# Designing an antibody against a helix-turn-helix regulator

The target was a helix-turn-helix transcriptional regulator from *Actinotignum urinale*, possibly a single domain of it. The binding site spanned several helices and adjoining loops, with a histidine and several acidic side chains exposed.

Target sequence: MTSPLTPEQHVAWALARTVRSRREDLHMSQDDLAFSAGINRSTIQCLENAVSDLKTRVPANPRLHTLFKLADALDLTIGELLKDVEEAYGGPHASIDIEIRRNK

Starting antibody Fv: VH: QVQLQQSGPEDVKPGASVKISCKASGYFSSSKSPLWNWVKQSPGKGLEWLAHILGGIIIHYNPSLKSRATLTVDKSSSTVYLELRSLTSEDSSVYYCARRTNRLGGPPTQYWGQGTTVTVSS VL: DIVMTQTPSSLPVSLGDQASISCRSSQSLLTVDGNSFLEWYLQKPGQSPKLLIYKASNRASGVPDRFSGSGSGTDFTLKISRVEAEDLGIYYCFQDRQTPFTFGAGTKLELK

Here is the predicted structure of the unmutated complex.
């Protein structure tokens, strides 16, 4: 069995799924999204693989303005783009809250 | 109610060009990324997707058009145009436009024009 | 190009019959969400096409529940549980998974 995802990986995959699912609903290729958002195609490819770089596979951590460009191109508010990301994040105490609930 | 109104029928000779318009009117849900499609219907061949424009800026054409088509948008009048050049009798068809928007998590909203008949007679 | 193979080409029915139309794509229409980008349209004589089913199985707004779509990936079916006169016309399957988008050749639903 592989190790569980790290928190950073969990967040990166939530964004990846949202971007890909919405892009496909809008009938956009990765090239279309890159063009519409003004973002490099390689960046879109990396984001949809939940990494910042396909070689090193560091979890994706896009800049704030990149997120707004994606939201605009995907016809989403920033809140809609990040809804599942926020749930995956859980906040700085998410691990502590889960541990407390388990031990009760 | 939303309506798409297309320009009227065209009778042309081989080698000519036509420019078909499709104008949206009525109330629309706001959307940054409407998808405008053009669809051809010829007798005996059914429906053929021709081209679309995504969000007013990204255009894809069916290779079957052999680079003879141009889509343009006038955003101020909510009108899309399809220009077809170097027409042959095989281009005699009804041409439909359709406008589609998809809300996150919801069903698509899709409206069709009434169709424009193009007749190319030799 | 994704080829859409639709059968039968003509489907004679009596009113009240169940009707079933098949569509097969040459490539998978699945997306990351497990949805298939397959649609069904009805075109009545003298009218524009009308969307019936999107993402293989979801009815569009205002479409009666006697219409149901099923299937995934490459094999799809549209069923009409009790054909009514207003259901007569030509049915098309359509893939919007990748450009160029493509239609099936159509199935004419007609009275016997």
């Amino acid at each position: 069995m592989t190790s569980p995802l790290t928190p950073e990986q969990h967040v990166a995959w939530a964004l990846a799924r949202t971007v890909r699912s919405r892009r496909e609903d809008l009938h956009m290729s990765q090239d279309d999204l890159a063009f519409s958002a003004g973002i490099n195609r390689s960046t879109i490819q990396c984001l949809e693989n939940a990494v910042s770089d396909l070689k090193t596979r560091v979890p994706a951590n896009p800049r704030l303005h990149t997120l707004f460009k994606l939201a605009d191109a995907l016809d989403l508010t920033i809140g809609e783009l990040l809804k599942d990301v926020e749930e995956a994040y859980g906040g700085p105490h998410a691990s502590i809250d889960i541990e407390i609930r388990r031990n009760k | 109610q939303v309506q798409l109104q297309q320009s009227g029928p065209e009778d042309v000779k081989p080698g000519a060009s036509v420019k078909i318009s499709c104008k949206a009117s009525g109330y629309f849900s706001s959307s940054k990324s409407p998808l405008w499609n053009w669809v051809k219907q010829s007798p005996g061949k059914g429906l053929e997707w021709l081209a679309h424009i995504l969000g007013g800026i990204i255009i894809h054409y069916n290779p079957s058009l052999k680079s003879r088509a141009t889509l343009t948008v006038d955003k101020s009048s909510s009108t899309v145009y399809l220009e077809l050049r170097s027409l042959t009798s095989e281009d005699s068809s009804v041409y439909y436009c359709a406008r589609r928007t998809n809300r996150l998590g919801g069903p698509p909203t899709q409206y069709w024009g009434q169709g424009t008949t193009v007749t190319v007679s030799s | 190009d994704i080829v859409m193979t639709q059968t039968p080409s003509s489907l004679p029915v009596s009113l009240g019959d169940q009707a079933s139309i098949s569509c097969r794509s040459s490539q998978s229409l699945l997306t990351v969400d497990g949805n298939s980008f397959l649609e069904w349209y009805l075109q009545k004589p003298g009218q524009s096409p009308k969307l019936l089913i999107y993402k293989a199985s979801n009815r569009a707004s205002g479409v009666p529940d006697r219409f149901s779509g099923s299937g995934s990936g490459t094999d799809f079916t549209l069923k009409i549980s009790r054909v009514e006169a207003e259901d007569l016309g030509i049915y098309y399957c359509f893939q919007d998974r990748q450009t160029p988008f493509t239609f099936g050749a159509g199935t004419k639903l007609e009275l016997k």

Numbering runs sequentially along each chain. All structures and binding outcomes here were computed rather than measured. Each variant was made from, and compared with, the best design so far, called the template.

## The target's histidine and its flanking helices

The first variant carried leucine in place of heavy-chain Ile58, aspartate in place of heavy-chain Arg103 and tryptophan in place of light-chain Phe37. It was predicted to lose a great deal of affinity. In the template, Ile58 lay against the target's Asp32 and Phe35, Arg103 grazed target Arg22, and Phe37 covered target Glu24, Asp25 and His27. The variant gave no reliable complex, so no single substitution could be blamed.

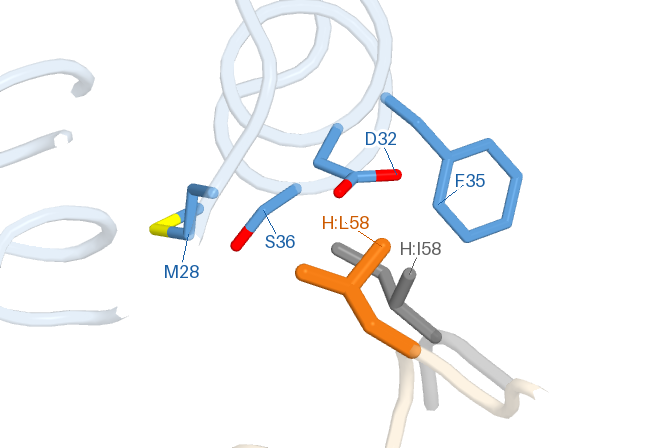
Leucine in place of heavy-chain Ile58 near target Met28, Asp32, Phe35 and Ser36, with the old side chain gray, the new one orange and target residues blue. Only one of the repeated predictions is pictured each time, with dashes for its possible hydrogen bonds; only those that persist from model to model count as bonds in the text.

Serine in place of light-chain Asp96 looked, frankly, like a wash in the model. Aspartate had packed against and hydrogen-bonded to the target's His27, whereas serine made a backbone hydrogen bond to it. The negative charge thus seemed dispensable, and the template stayed.

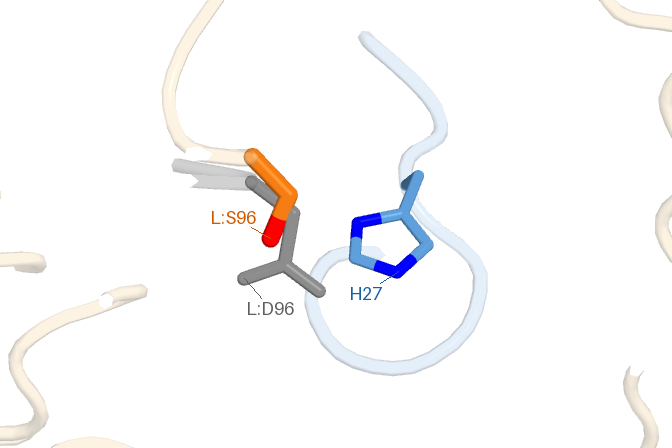
Serine in place of light-chain Asp96, beside target His27.

With tyrosine in place of heavy-chain His52, lysine in place of light-chain Thr31 and glutamine in place of light-chain Phe101, predicted affinity fell sharply. His52 had brushed the target's His27, Phe101 had packed against it, and Thr31 had rested on target Glu24. Lysine might seem a natural partner for glutamate, but this combination could not be placed with confidence, leaving the cause unresolved.

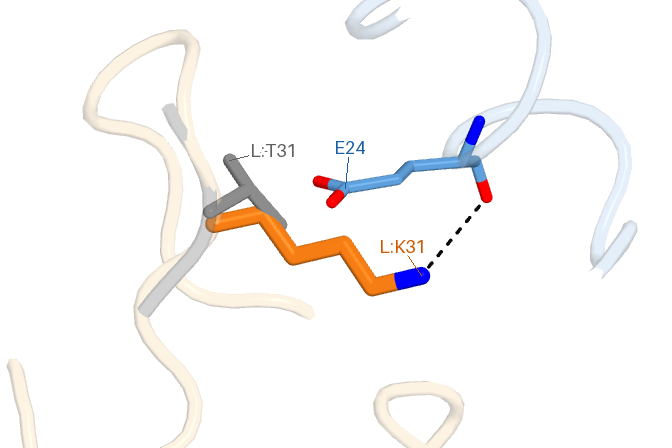
Lysine in place of light-chain Thr31, with target Glu24.

Histidine in place of light-chain Asp33 gave a modelled hold neither firmer nor looser than the template's. A hydrogen bond to the target's Ser21 gave way to packing against its Arg20 and Ser21, while heavy-chain Leu54 gained contact with target Leu26. The exchange apparently balanced out, and aspartate stayed.

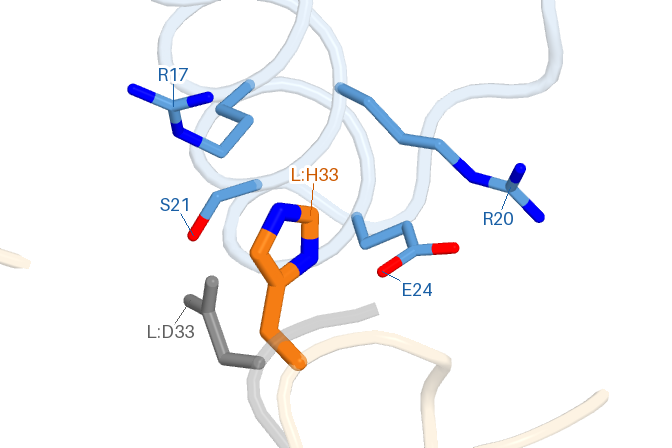
Histidine in place of light-chain Asp33, near target Arg17, Arg20, Ser21 and Glu24.

## CDR-H3 and the nearby charged residues

With tyrosine in place of heavy-chain Leu104, the target was expected to be held more tightly. Tyrosine kept leucine's contacts with the target's Leu76 and Glu80 and also reached its Arg22. A broad ring with a polar tip plausibly suited this mixture of charged and nonpolar surface. This variant became the template.

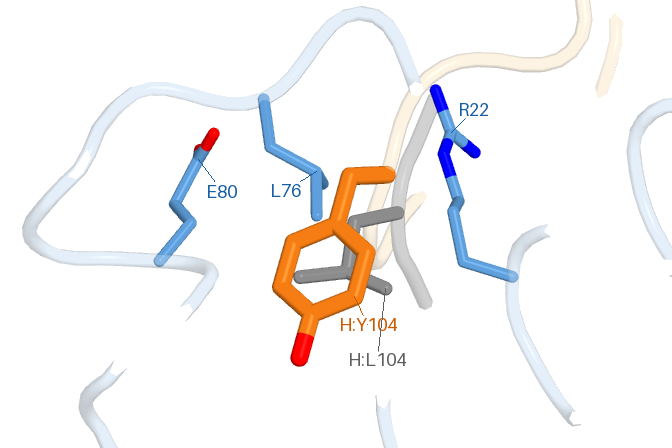
Tyrosine in place of heavy-chain Leu104, among target Arg22, Leu76 and Glu80.

The next variant combined serine in place of heavy-chain Arg103, histidine in place of light-chain Lys55 and leucine in place of light-chain Phe101. The computed result was weaker binding. Serine, like arginine, only skimmed the target's Arg22. Histidine, shorter than lysine and usually neutral, lost the salt bridge to target Asp25. Leucine failed to maintain the contact with target His27, which light-chain Phe37 also lost. Any of these losses could have contributed, and the variant was dropped.

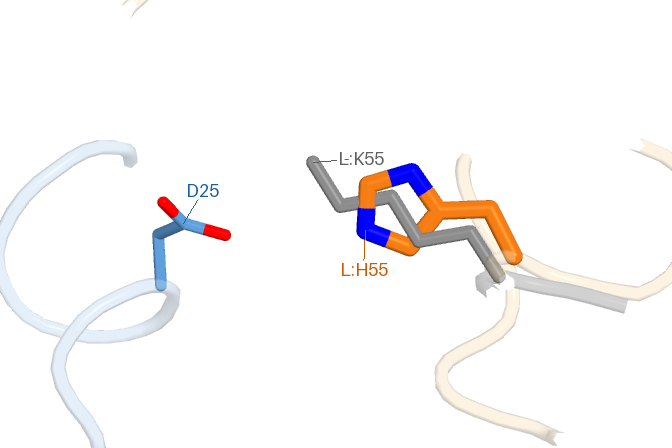
Histidine in place of light-chain Lys55, with target Asp25.

A variant with lysine in place of heavy-chain Arg103 was predicted to keep the template's affinity. Both side chains were positive and scarcely met the target's Arg22, so little seemed at stake, although heavy-chain Ile57 slipped off target Ser36. Arginine was retained.

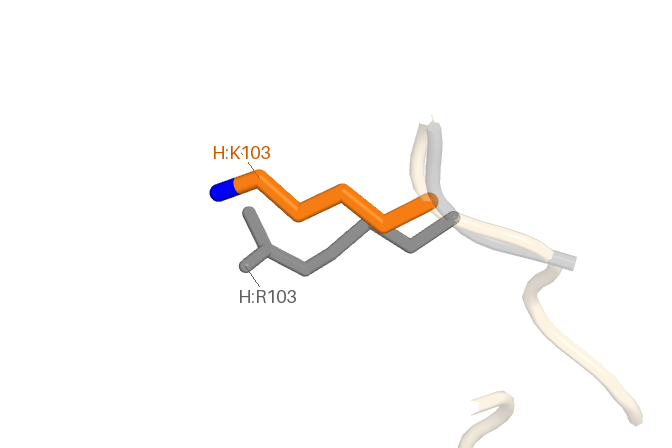
Lysine in place of heavy-chain Arg103, with no target residue close enough to draw.

## CDR-H2 and the neighboring CDR1 loops

Methionine in place of heavy-chain Leu54, valine in place of heavy-chain Ile57 and glutamine in place of light-chain Thr31 together looked like an even trade in predicted binding. Methionine added the target's His27 to existing contacts with its Leu26 and Met28. Glutamine hydrogen-bonded to target Ser21 and Asp25 and packed on Glu24, which threonine had only brushed. However, the shorter valine lost target Phe35 and Ser36, and light-chain Phe37 left target Asp25 and His27. Gains and losses may have cancelled, and the template stood.

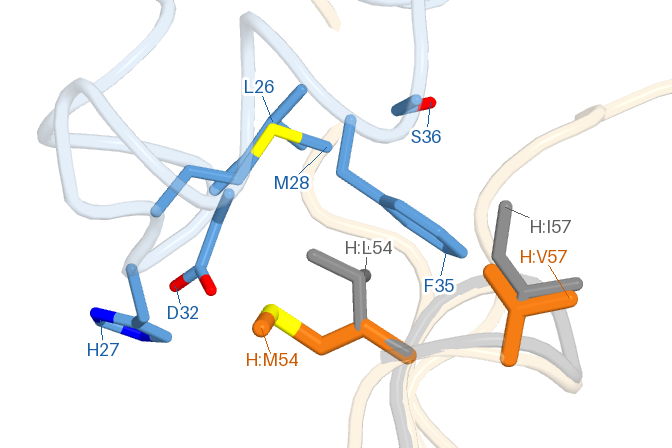
Methionine and valine in place of heavy-chain Leu54 and Ile57, near target Leu26, His27, Met28, Asp32, Phe35 and Ser36.

As a result of arginine in place of heavy-chain Lys32, glutamine in place of light-chain Phe37 and asparagine in place of light-chain Asp96, predicted affinity increased. Arginine preserved the salt bridge to the target's Asp72, though a backbone hydrogen bond to its Asp75 disappeared. Glutamine traded ring packing on target Glu24, Asp25 and His27 for a hydrogen bond to the Glu24 backbone, and light-chain Thr31 settled against that glutamate. Asparagine kept aspartate's contacts with target His27. Neutral amides may have suited this acidic neighborhood, but no substitution was tested alone. All three entered the template.

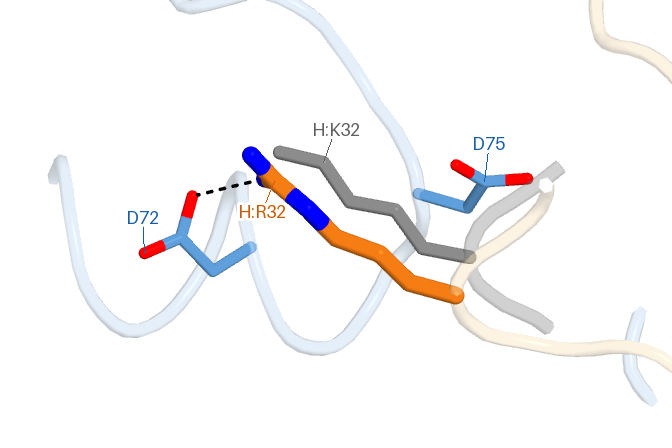
Arginine in place of heavy-chain Lys32, with target Asp72 and Asp75.

Judged against this template, leucine in place of heavy-chain Ile57 left the modelled hold about the same. Isoleucine had packed on the target's Phe35, whereas leucine only grazed it and the adjacent Ser36. Close packing here seemed to matter little, and isoleucine stayed.

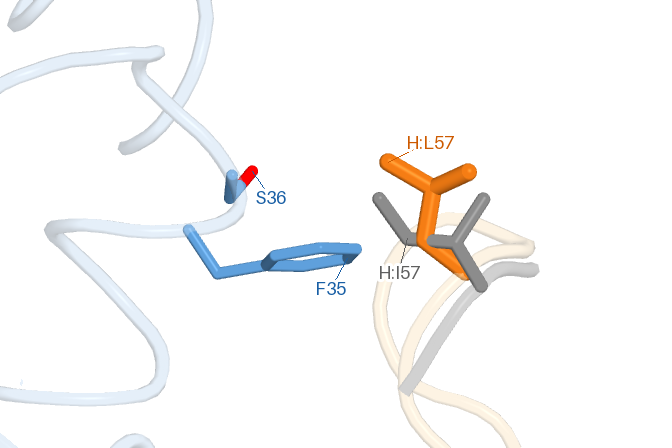
Leucine in place of heavy-chain Ile57, near target Phe35 and Ser36.

With phenylalanine in place of heavy-chain Ile58, the target was expected to be held more weakly. The ring kept the contacts with the target's Asp32 and Phe35 and added its Ser36, so the contacts did not explain the decline. The bulkier side chain may have fitted awkwardly, and it was not adopted.

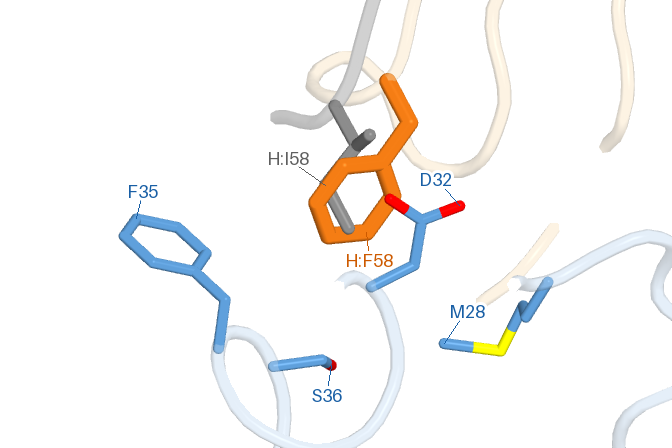
Phenylalanine in place of heavy-chain Ile58, near target Met28, Asp32, Phe35 and Ser36.

## Around the target's Asp25, Leu26 and His27

For methionine in place of heavy-chain Leu35, the calculation gave tighter binding. Leucine had hardly reached the target's His27, but the longer, flexible methionine packed against both His27 and Leu26. Heavy-chain Leu54 lost target Met28, while two like-charge approaches disappeared: light-chain Asp33 with target Asp25, and light-chain Arg97 with target Arg20. Better filling and reduced repulsion probably both helped. This variant became the template.

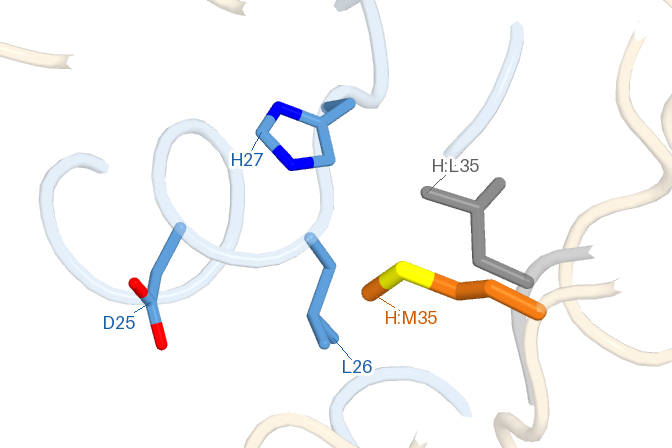
Methionine in place of heavy-chain Leu35, beside target Asp25, Leu26 and His27.

Lysine in place of heavy-chain Arg103, tried on this template, was again predicted to leave affinity unchanged. Either residue made only glancing contact with the target's Arg22, and arginine remained.

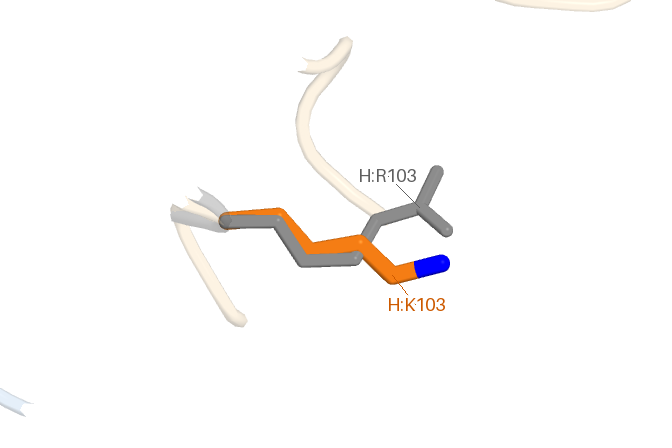
Lysine in place of heavy-chain Arg103, again with no target residue near enough to draw.

Serine in place of heavy-chain Asn102 looked like a step backward in the model. The backbone hydrogen bond to the target's Arg22 survived, but the bond to the backbone of target Asp25 did not, presumably because serine was too short. Heavy-chain Met35 and Leu54 also lost target Leu26 and His27, respectively, suggesting that asparagine had steadied the surrounding packing. It was kept.

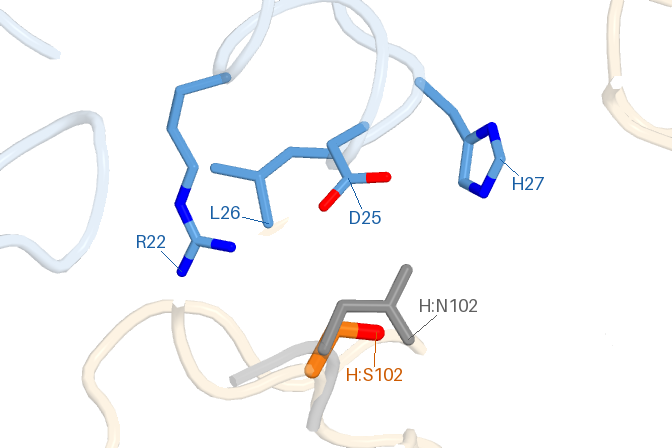
Serine in place of heavy-chain Asn102, near target Arg22, Asp25, Leu26 and His27.

With tyrosine in place of light-chain Phe101, predicted affinity decreased. Phenylalanine had packed against the target's His27, but tyrosine made only faint contact, and heavy-chain His60 lost its hydrogen bond to target Asp32. The added hydroxyl may have displaced the ring, and phenylalanine stayed.

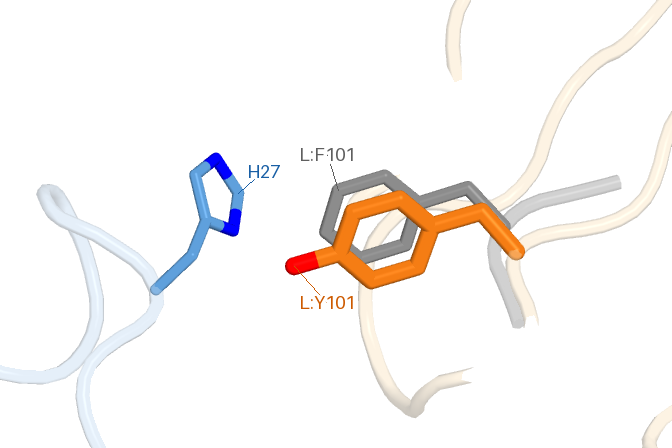
Tyrosine in place of light-chain Phe101, beside target His27.

## What the site favored

The best design carried heavy-chain Arg32, Met35 and Tyr104 with light-chain Gln37 and Asn96. It was predicted to bind far better than the starting antibody, with a confidently modelled interface.

Final antibody Fv: VH: QVQLQQSGPEDVKPGASVKISCKASGYFSSSRSPMWNWVKQSPGKGLEWLAHILGGIIIHYNPSLKSRATLTVDKSSSTVYLELRSLTSEDSSVYYCARRTNRYGGPPTQYWGQGTTVTVSS VL: DIVMTQTPSSLPVSLGDQASISCRSSQSLLTVDGNSQLEWYLQKPGQSPKLLIYKASNRASGVPDRFSGSGSGTDFTLKISRVEAEDLGIYYCFQNRQTPFTFGAGTKLELK

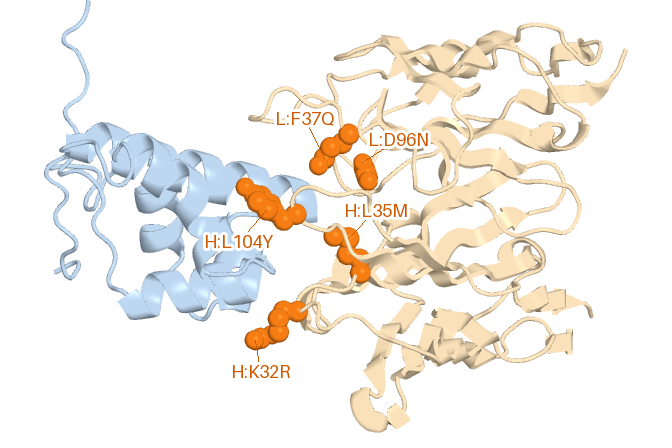
The final complex, with the target pale blue, the antibody pale orange and the substituted side chains as orange spheres.

The predictions favored enclosing the target's His27, with a flexible nonpolar side chain at heavy-chain 35, phenylalanine at light-chain 101 and a hydrogen-bonding residue at light-chain 96. They also favored tyrosine at heavy-chain 104, spanning target Arg22, Leu76 and Glu80, and asparagine at heavy-chain 102, reaching the target backbone.

The best model paired the target's Asp72, Asp25 and Glu24 with heavy-chain Arg32, light-chain Lys55 and light-chain Arg97, respectively. Hydrogen bonds ran from heavy-chain Ser31 and His60 to target Asp75 and Asp32, and from light-chain Gln37 to the target's Glu24 backbone.

Heavy-chain 57 and 103 and light-chain 33 tolerated the single substitutions tried. The predictions argued against phenylalanine at heavy-chain 58, shortening heavy-chain Asn102 to serine, and adding a hydroxyl to light-chain Phe101.